# Varying a nanobody against quinol monooxygenase YgiN

Target, quinol monooxygenase YgiN from Nocardioidaceae: MINVTAAITVKPGQGPALEAAFAAARPDTLQEPGCLRYDLQRVRRSDDRYLVLETWASPAALKEHGSTERFADFGKALSEIVAGAPDVTVYEPVGEQVALG

Starting nanobody, numbered sequentially along the chain: QVQLVETGGGLVQAGGSLRLSCATSGFTIGFFNMGWYRQAPGKERELVASISYAGLIDYADSVKGRFTISRDNAKNTISLEMNSLKPDDTAVYYCNIVVPSKRYKENWGQGTQVTVSS

Predicted structure:
């Protein structure tokens, strides 16, 4: 089980565009084999800073996610609205974990 | 406009090393799986190393342990460190997005020639 955070800063005024693009991609992403969490967070009191919270059953599932056309389409849409590169971090669990759901 | 510019190739003796660089523009590579391909005369272009948007790395068996791919998303660049080079590594090397659909891979750069002499 692998957690991922993707920190995204958008250009001024582009928060709604990010939120809409994520909402459009989320249902089908949750149907991908091994997707356990795919959630968007906005930093409190911010109009432009976001965090995507992801959980994948395995490194292989995460690799397959990045290889989908849906993910490439999402990346193309975001390239036009972000202020810079996303900050993506992959985590390994340490110790006991709470069951999701 | 999407551009990919490969540099760092050259002539090197077997056992030598080279470092390739790929400068990209027109998209944010941090959202994509990126890779290095090579094409030898008379052969098809083949993927030799890939690095996912999340940093997961894969290598073709022929280059495992000798090549190292890396990315710098802030600079929109990827690199390939090639060590213990063999004559069979002689090819033009290209970078591009790694995705099943070729509509994201229509824009190839000129590539960089790597020639390994015995």
């Amino acid at each position: 089980m692998i957690n991922v955070t993707a920190a995204i800063t958008v250009k001024p005024g582009q928060g709604p565009a990010l939120e809409a693009a994520f909402a459009a991609a989320r249902p089908d992403t949750l149907q991908e084999p091994g997707c356990l969490r795919y959630d968007l967070q906005r930093v409190r009191r911010s109009d432009d800073r976001y965090l995507v919270l992801e959980t994948w059953a395995s490194p292989a599932a995460l690799k397959e996610h990045g290889s989908t056309e849906r993910f490439a389409d999402f990346g193309k849409a975001l390239s036009e609205i972000v202020a810079g590169a996303p900050d993506v971090t992959v985590y390994e669990p340490v110790g006991e974990q709470v069951a999701l759901g | 406009q999407v551009q990919l510019v490969e540099t760092g190739g050259g002539l090197v003796q077997a056992g030598g090393s080279l470092r390739l660089s790929c400068a990209t523009s027109g998209f944010t590579i941090g959202f994509f799986n990126m890779g290095w391909y090579r094409q030898a005369p008379g052969k098809e272009r083949e993927l030799v190393a890939s690095i996912s948007y999340a940093g997961l790395i894969d290598y073709a068996d022929s280059v495992k342990g000798r090549f190292t791919i890396s990315r710098d998303n802030a600079k929109n660049t990827i690199s390939l460190e090639m060590n213990s080079l063999k004559p069979d590594d002689t090819a033009v090397y290209y970078c591009n997005i790694v995705v099943p659909s070729k509509r994201y891979k229509e824009n190839w750069g000129q590539g960089t020639q790597v020639t390994v002499s015995s």

All structures and binding effects described here, however plausible, are computed rather than measured.

## 1. G30Q+A54M

G30Q+A54M is expected to reduce affinity sharply relative to the starting design, the current lead. In the lead, CDR1 residue G30 grazes target P86, while A54 in CDR2 rests against target L62. The variant cannot be placed reliably on the target, so contacts cannot show which larger side chain is responsible.

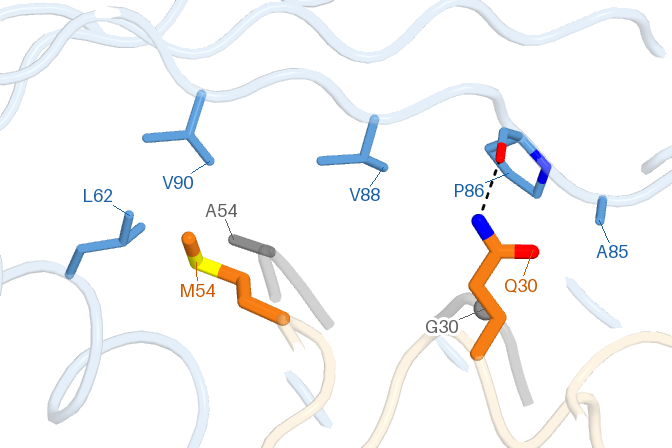
G30Q and A54M near target L62, A85, P86, V88 and V90, with old side chains gray, new ones orange and target residues blue. Dashes in these pictures mark polar contacts in a single prediction; the description keeps to bonds found in a majority of the models.

## 2. F32G+L56V

F32G+L56V leaves predicted affinity about unchanged, and the lead stays. In CDR1, removing the F32 ring gives up contact with target A72, G75 and K76. In CDR2, the shorter V56 no longer reaches target L62 and K63. Binder V2 and F27 take up the patch F32 vacates, which may compensate.

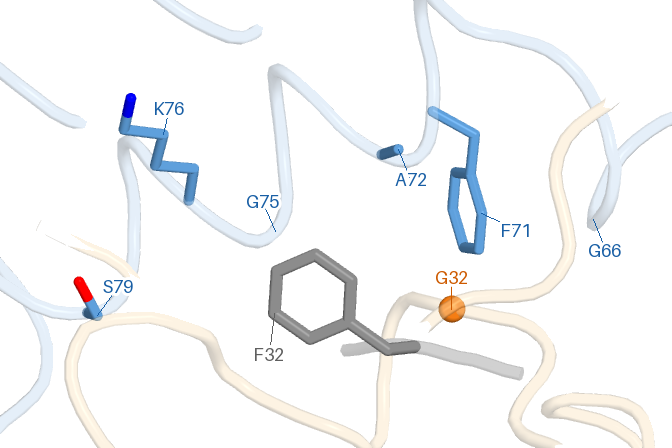
F32G beside target F71, A72, G75 and K76.

## 3. A54L+S101Y

A54L+S101Y comes out behind in the prediction and is dropped. Binder L54 keeps target L62 and adds V90. In CDR3, S101 hydrogen-bonds to target E69, whereas Y101 bonds to the backbone at S67 and E69. Binder Y53 loses target L62 and H65, but these mixed changes single out neither replacement.

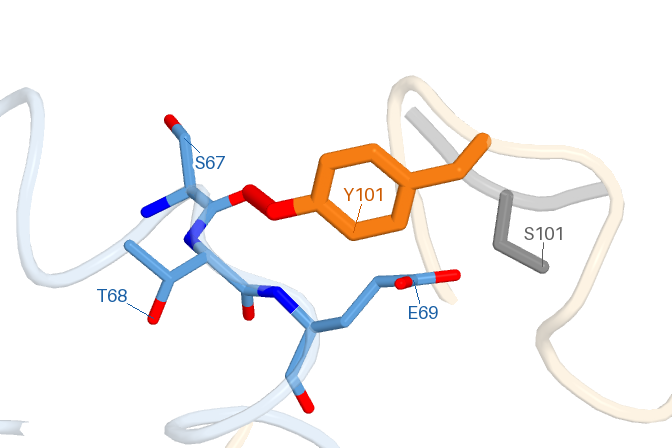
S101Y with target S67, T68 and E69.

## 4. V99D+Y104N

For V99D+Y104N, both in CDR3, the predicted effect is strongly negative. Y104 lies along target A72, D73 and K76 and hydrogen-bonds to D73; the smaller asparagine holds none of these. Position 99 has only glancing contact either way, but aspartate brings negative charge toward a helix carrying target E69 and D73. Lost ring contact and repulsion could both contribute.

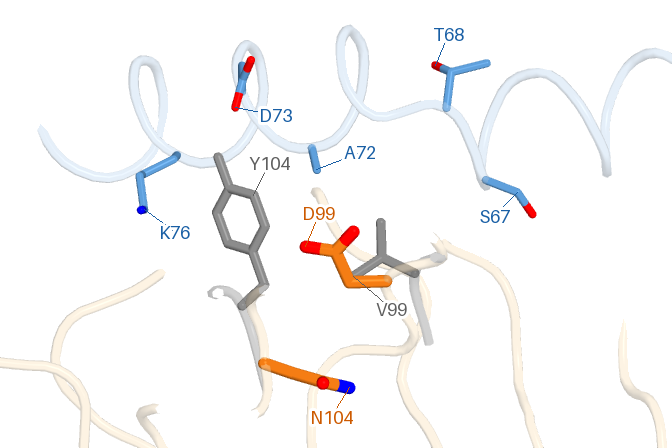
V99D and Y104N near target S67, T68, A72, D73 and K76.

## 5. A54Y

A54Y alone is expected to enhance affinity and becomes the current lead. Alanine reaches only target L62, while tyrosine spans L62 and the strand residue V90. Binder framework residue N73 also meets target A85, although Y53 again loses target L62 and H65. A broad ring covering hydrophobic surface is a likely source of the gain.

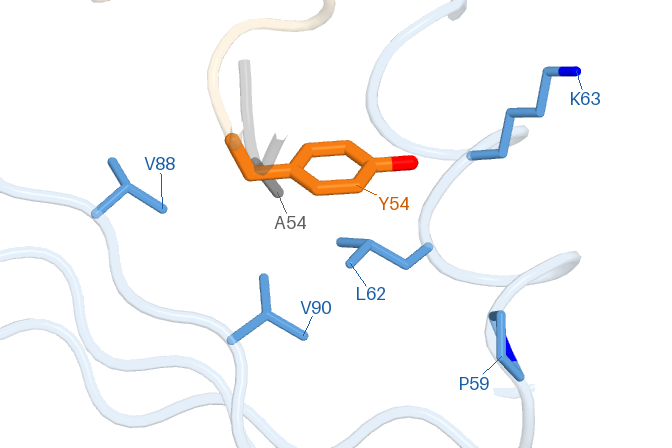
A54Y among target L62, K63, V88 and V90.

## 6. Y53I

The predicted effect of Y53I, in CDR2, is negative, so tyrosine stays. Y53 touches target F71 and V88, but isoleucine retains only F71. Binder Y54 picks up V88, while the framework contact with target A85 disappears. The shorter, branched side chain probably fills this hydrophobic site less well.

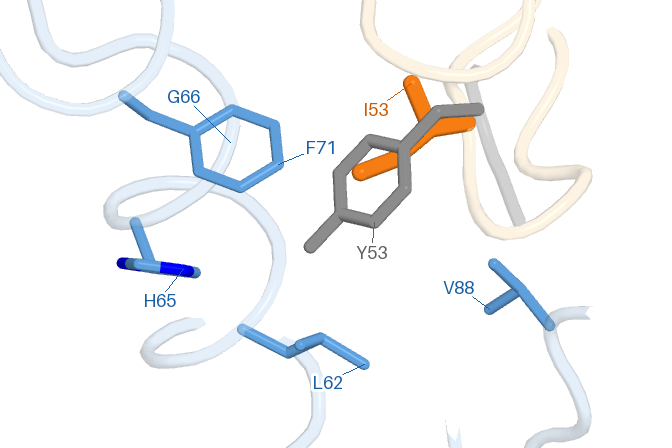
Y53I among target L62, H65, F71 and V88.

## 7. F32V+Y104R

F32V+Y104R falls far behind the current lead in the prediction. Binder V32 keeps only target G75 from the phenylalanine's patch. R104 finds no lasting partner, even though its charge might seem suited to target D73. Since variant 2 tolerates losing F32, suspicion falls on position 104, though this pair does not isolate it.

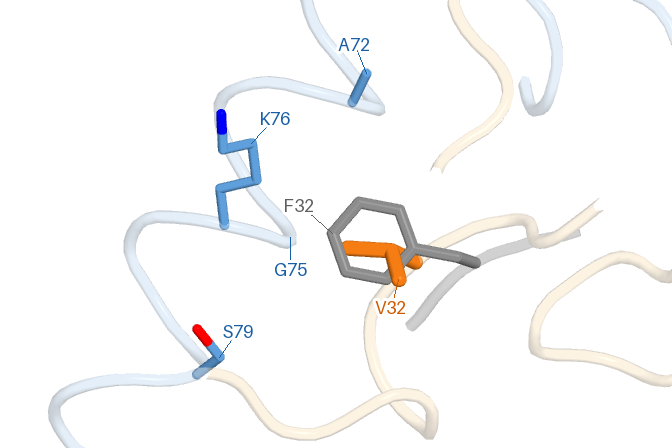
F32V beside target A72, G75, K76 and S79.

## 8. Y54S+P100L+Y104N

A large drop in affinity is predicted for Y54S+P100L+Y104N. Binder S54 keeps target L62 but loses V90, and N104 again has no stable contact. In CDR3, L100 preserves proline's contact with target S67 and adds a hydrogen bond between the backbones. That bond apparently cannot offset the loss of both aromatic rings.

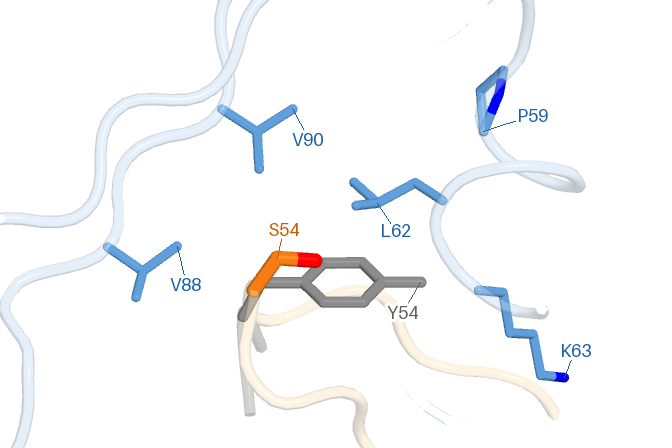
Y54S near target L62, K63, V88 and V90.

## 9. L56Y+P100H

L56Y+P100H comes out ahead in the prediction and is the new lead. Binder Y56 only brushes target K63, which leucine contacted more fully. H100 stays against target S67, bonds to it backbone to backbone, and adds a hydrogen bond to target E64. Unlike proline, histidine has both a backbone NH and a polar ring to offer. This makes P100H the likelier contributor, though binder Y54 also gains target V88 and neither replacement is tested alone.

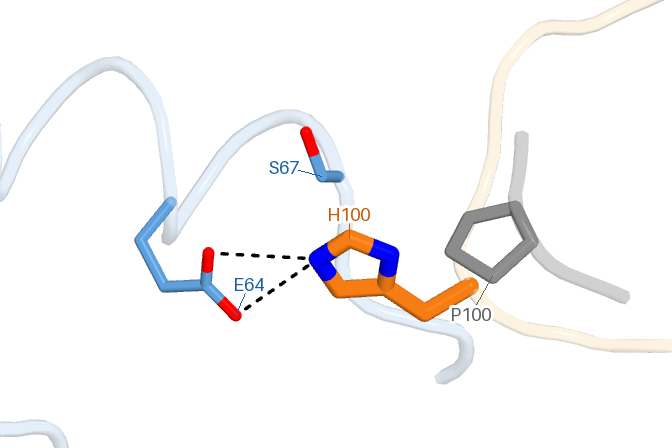
P100H with target E64 and S67.

## 10. Y54S+V98I+V99D

The predicted effect of Y54S+V98I+V99D is strongly negative. In the lead, Y54 covers target L62, V88 and V90, while CDR3 residues V98 and V99 skim the surface around target S67. No reliable bound arrangement emerges for the variant. Removing the ring and adding an acid are plausible causes, and V98I cannot be judged separately.

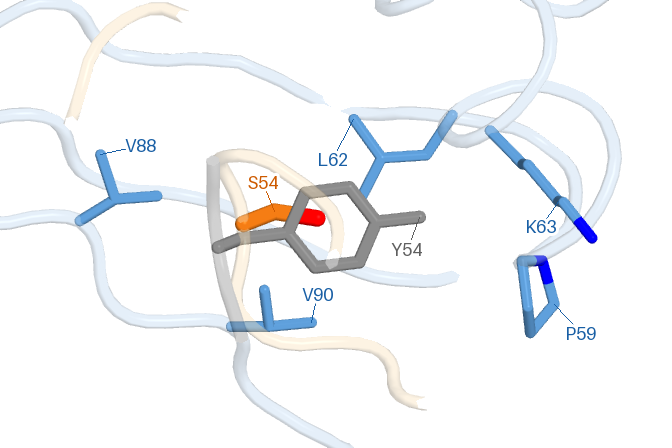
Y54S in the surroundings of target L62, V88 and V90.

## 11. F31I+Y54L

F31I+Y54L is expected to reduce affinity, leaving the lead in place. In CDR1, F31 nestles against target G75, L78, V82 and P86; isoleucine misses V82. Binder L54 touches the same residues as tyrosine, and Y104 loses some of its hold on target D73. Aromatic rings may fill these sites more fully, but contacts alone show no deficit at position 54.

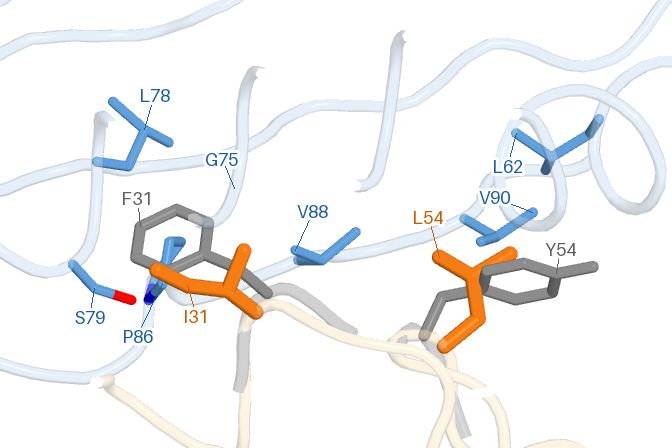
F31I and Y54L with target L62, G75, L78, P86, V88 and V90.

## 12. G30S+N33D+V99D

G30S+N33D+V99D lands far behind in the prediction. In the lead, CDR1 residue N33 hydrogen-bonds to the backbone of target G66, and G30 lightly touches target A85 and P86. The variant has no dependable modelled placement, so any explanation is tentative. Aspartate lacks asparagine's hydrogen-bond donor, and the added acids may clash with the target's own.

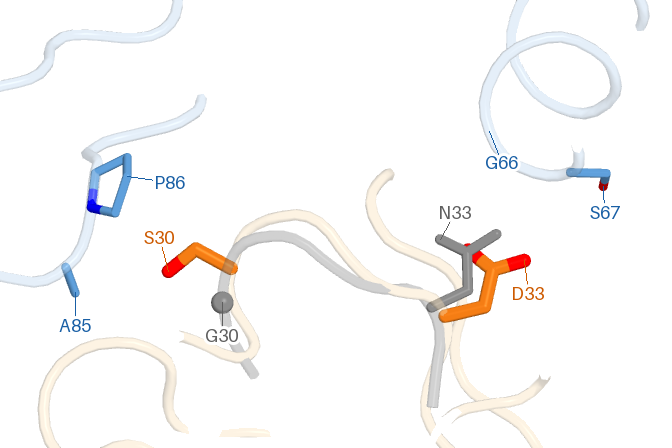
G30S and N33D near target G66, S67, A85 and P86.

## 13. F31Q+Y104N

F31Q+Y104N is expected to reduce affinity greatly. Binder Q31 gains a hydrogen bond to target S79 but lets go of G75 and V82. This time binder N104 does touch target A72 and bonds to D73 and K76. Polar bonds seem a poor substitute for the surface these rings cover.

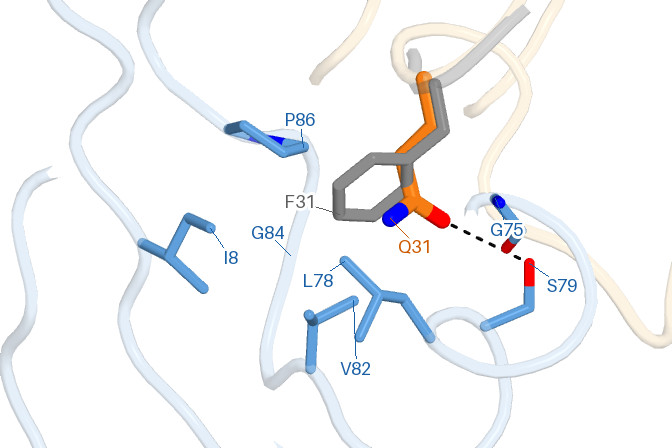
F31Q among target G75, L78, S79, V82 and P86.

## 14. N33R

On its own, N33R has a strongly negative predicted effect. The binder loses its hydrogen bond to the backbone of target G66, and the long arginine puts positive charge near target K63. The lost bond and like-charge repulsion together probably account for the drop.

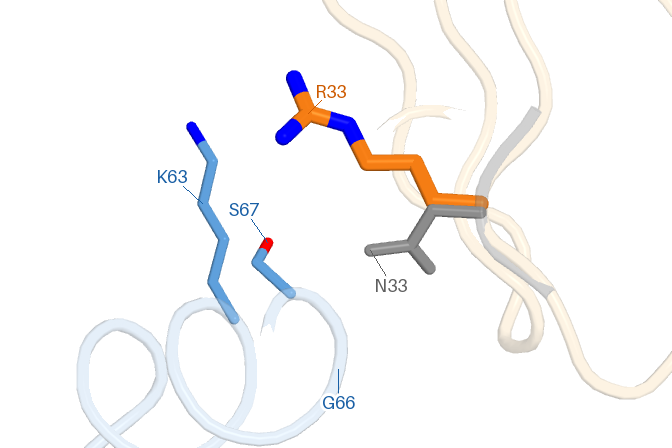
N33R with target K63, G66 and S67.

## 15. F27V+I29L+V99S

F27V+I29L+V99S is expected to enhance affinity and takes over as the current lead. In CDR1, position 27 remains marginal to the interface and position 29 stays off it, although neighbouring T28 gains target V82. In CDR3, serine turns valine's glancing contacts into a hydrogen bond with the backbone of target S67. A small, neutral donor plausibly suits this spot, but the CDR1 replacements may share the credit.

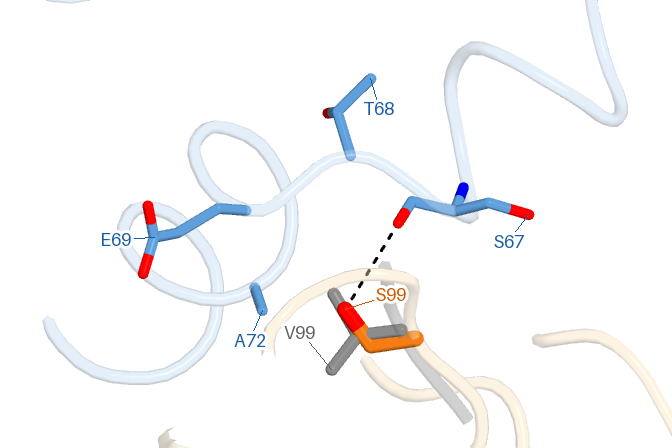
V99S beside target S67, T68, E69 and A72.

## 16. T28L+F32N+R103N

The prediction puts T28L+F32N+R103N far behind, and it is not kept. Binder L28 reaches target L78 and P86 but lacks the backbone hydrogen bond that T28 makes to target S79. N32 only skims the patch that F32 covers. In CDR3, neutral N103 forfeits arginine's salt bridges to target E69 and D73, a likely cost that this variant does not isolate.

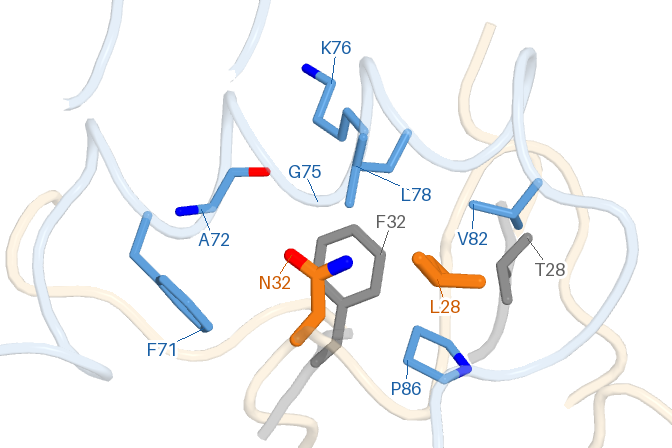
T28L and F32N near target A72, G75, K76, L78, V82 and P86.

## What this target wants from a binder

The best design is variant 15, which carries F27V+I29L+A54Y+L56Y+V99S+P100H. It comes out far ahead of the start in the prediction, with a confidently modelled interface.

Its sequence: QVQLVETGGGLVQAGGSLRLSCATSGVTLGFFNMGWYRQAPGKERELVASISYYGYIDYADSVKGRFTISRDNAKNTISLEMNSLKPDDTAVYYCNIVSHSKRYKENWGQGTQVTVSS

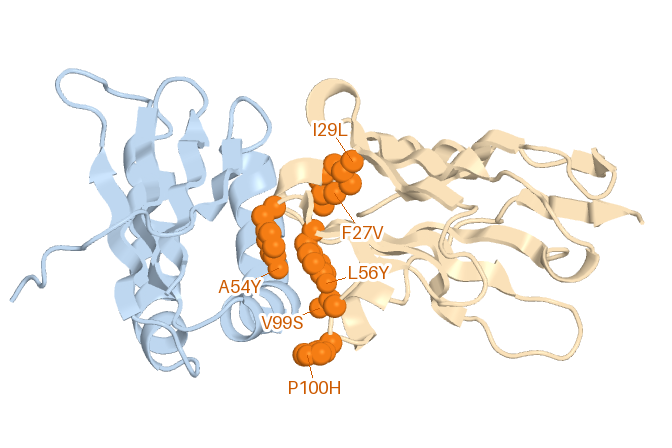
The final complex, with the target pale blue, the binder pale orange and side chains that differ from the start as orange spheres.

The predictions favor aromatic side chains on the target's hydrophobic surface: binder Y53 against F71 and V88, Y54 across L62, V88 and V90, and F31 against L78, V82 and P86. Evidence is most direct at positions 53 and 54, where single replacements are compared. Binder T28 and F32 extend the interface, though F32 appears dispensable when neighbours fill in.

Around target E64, G66 and S67, the predictions favor hydrogen-bonding groups, supplied by binder N33, S99 and H100. Along the acidic helix, the preferred design has S101 bonding to target E69, R103 pairing with target E69 and D73, and Y104 combining a broad ring with a bond to D73.

The predictions argue against arginine at binder position 33 and isoleucine at 53. Every variant with aspartate at 99, serine at 54, or a replacement of G30, F31 or Y104 also falls behind, although each carries other changes too.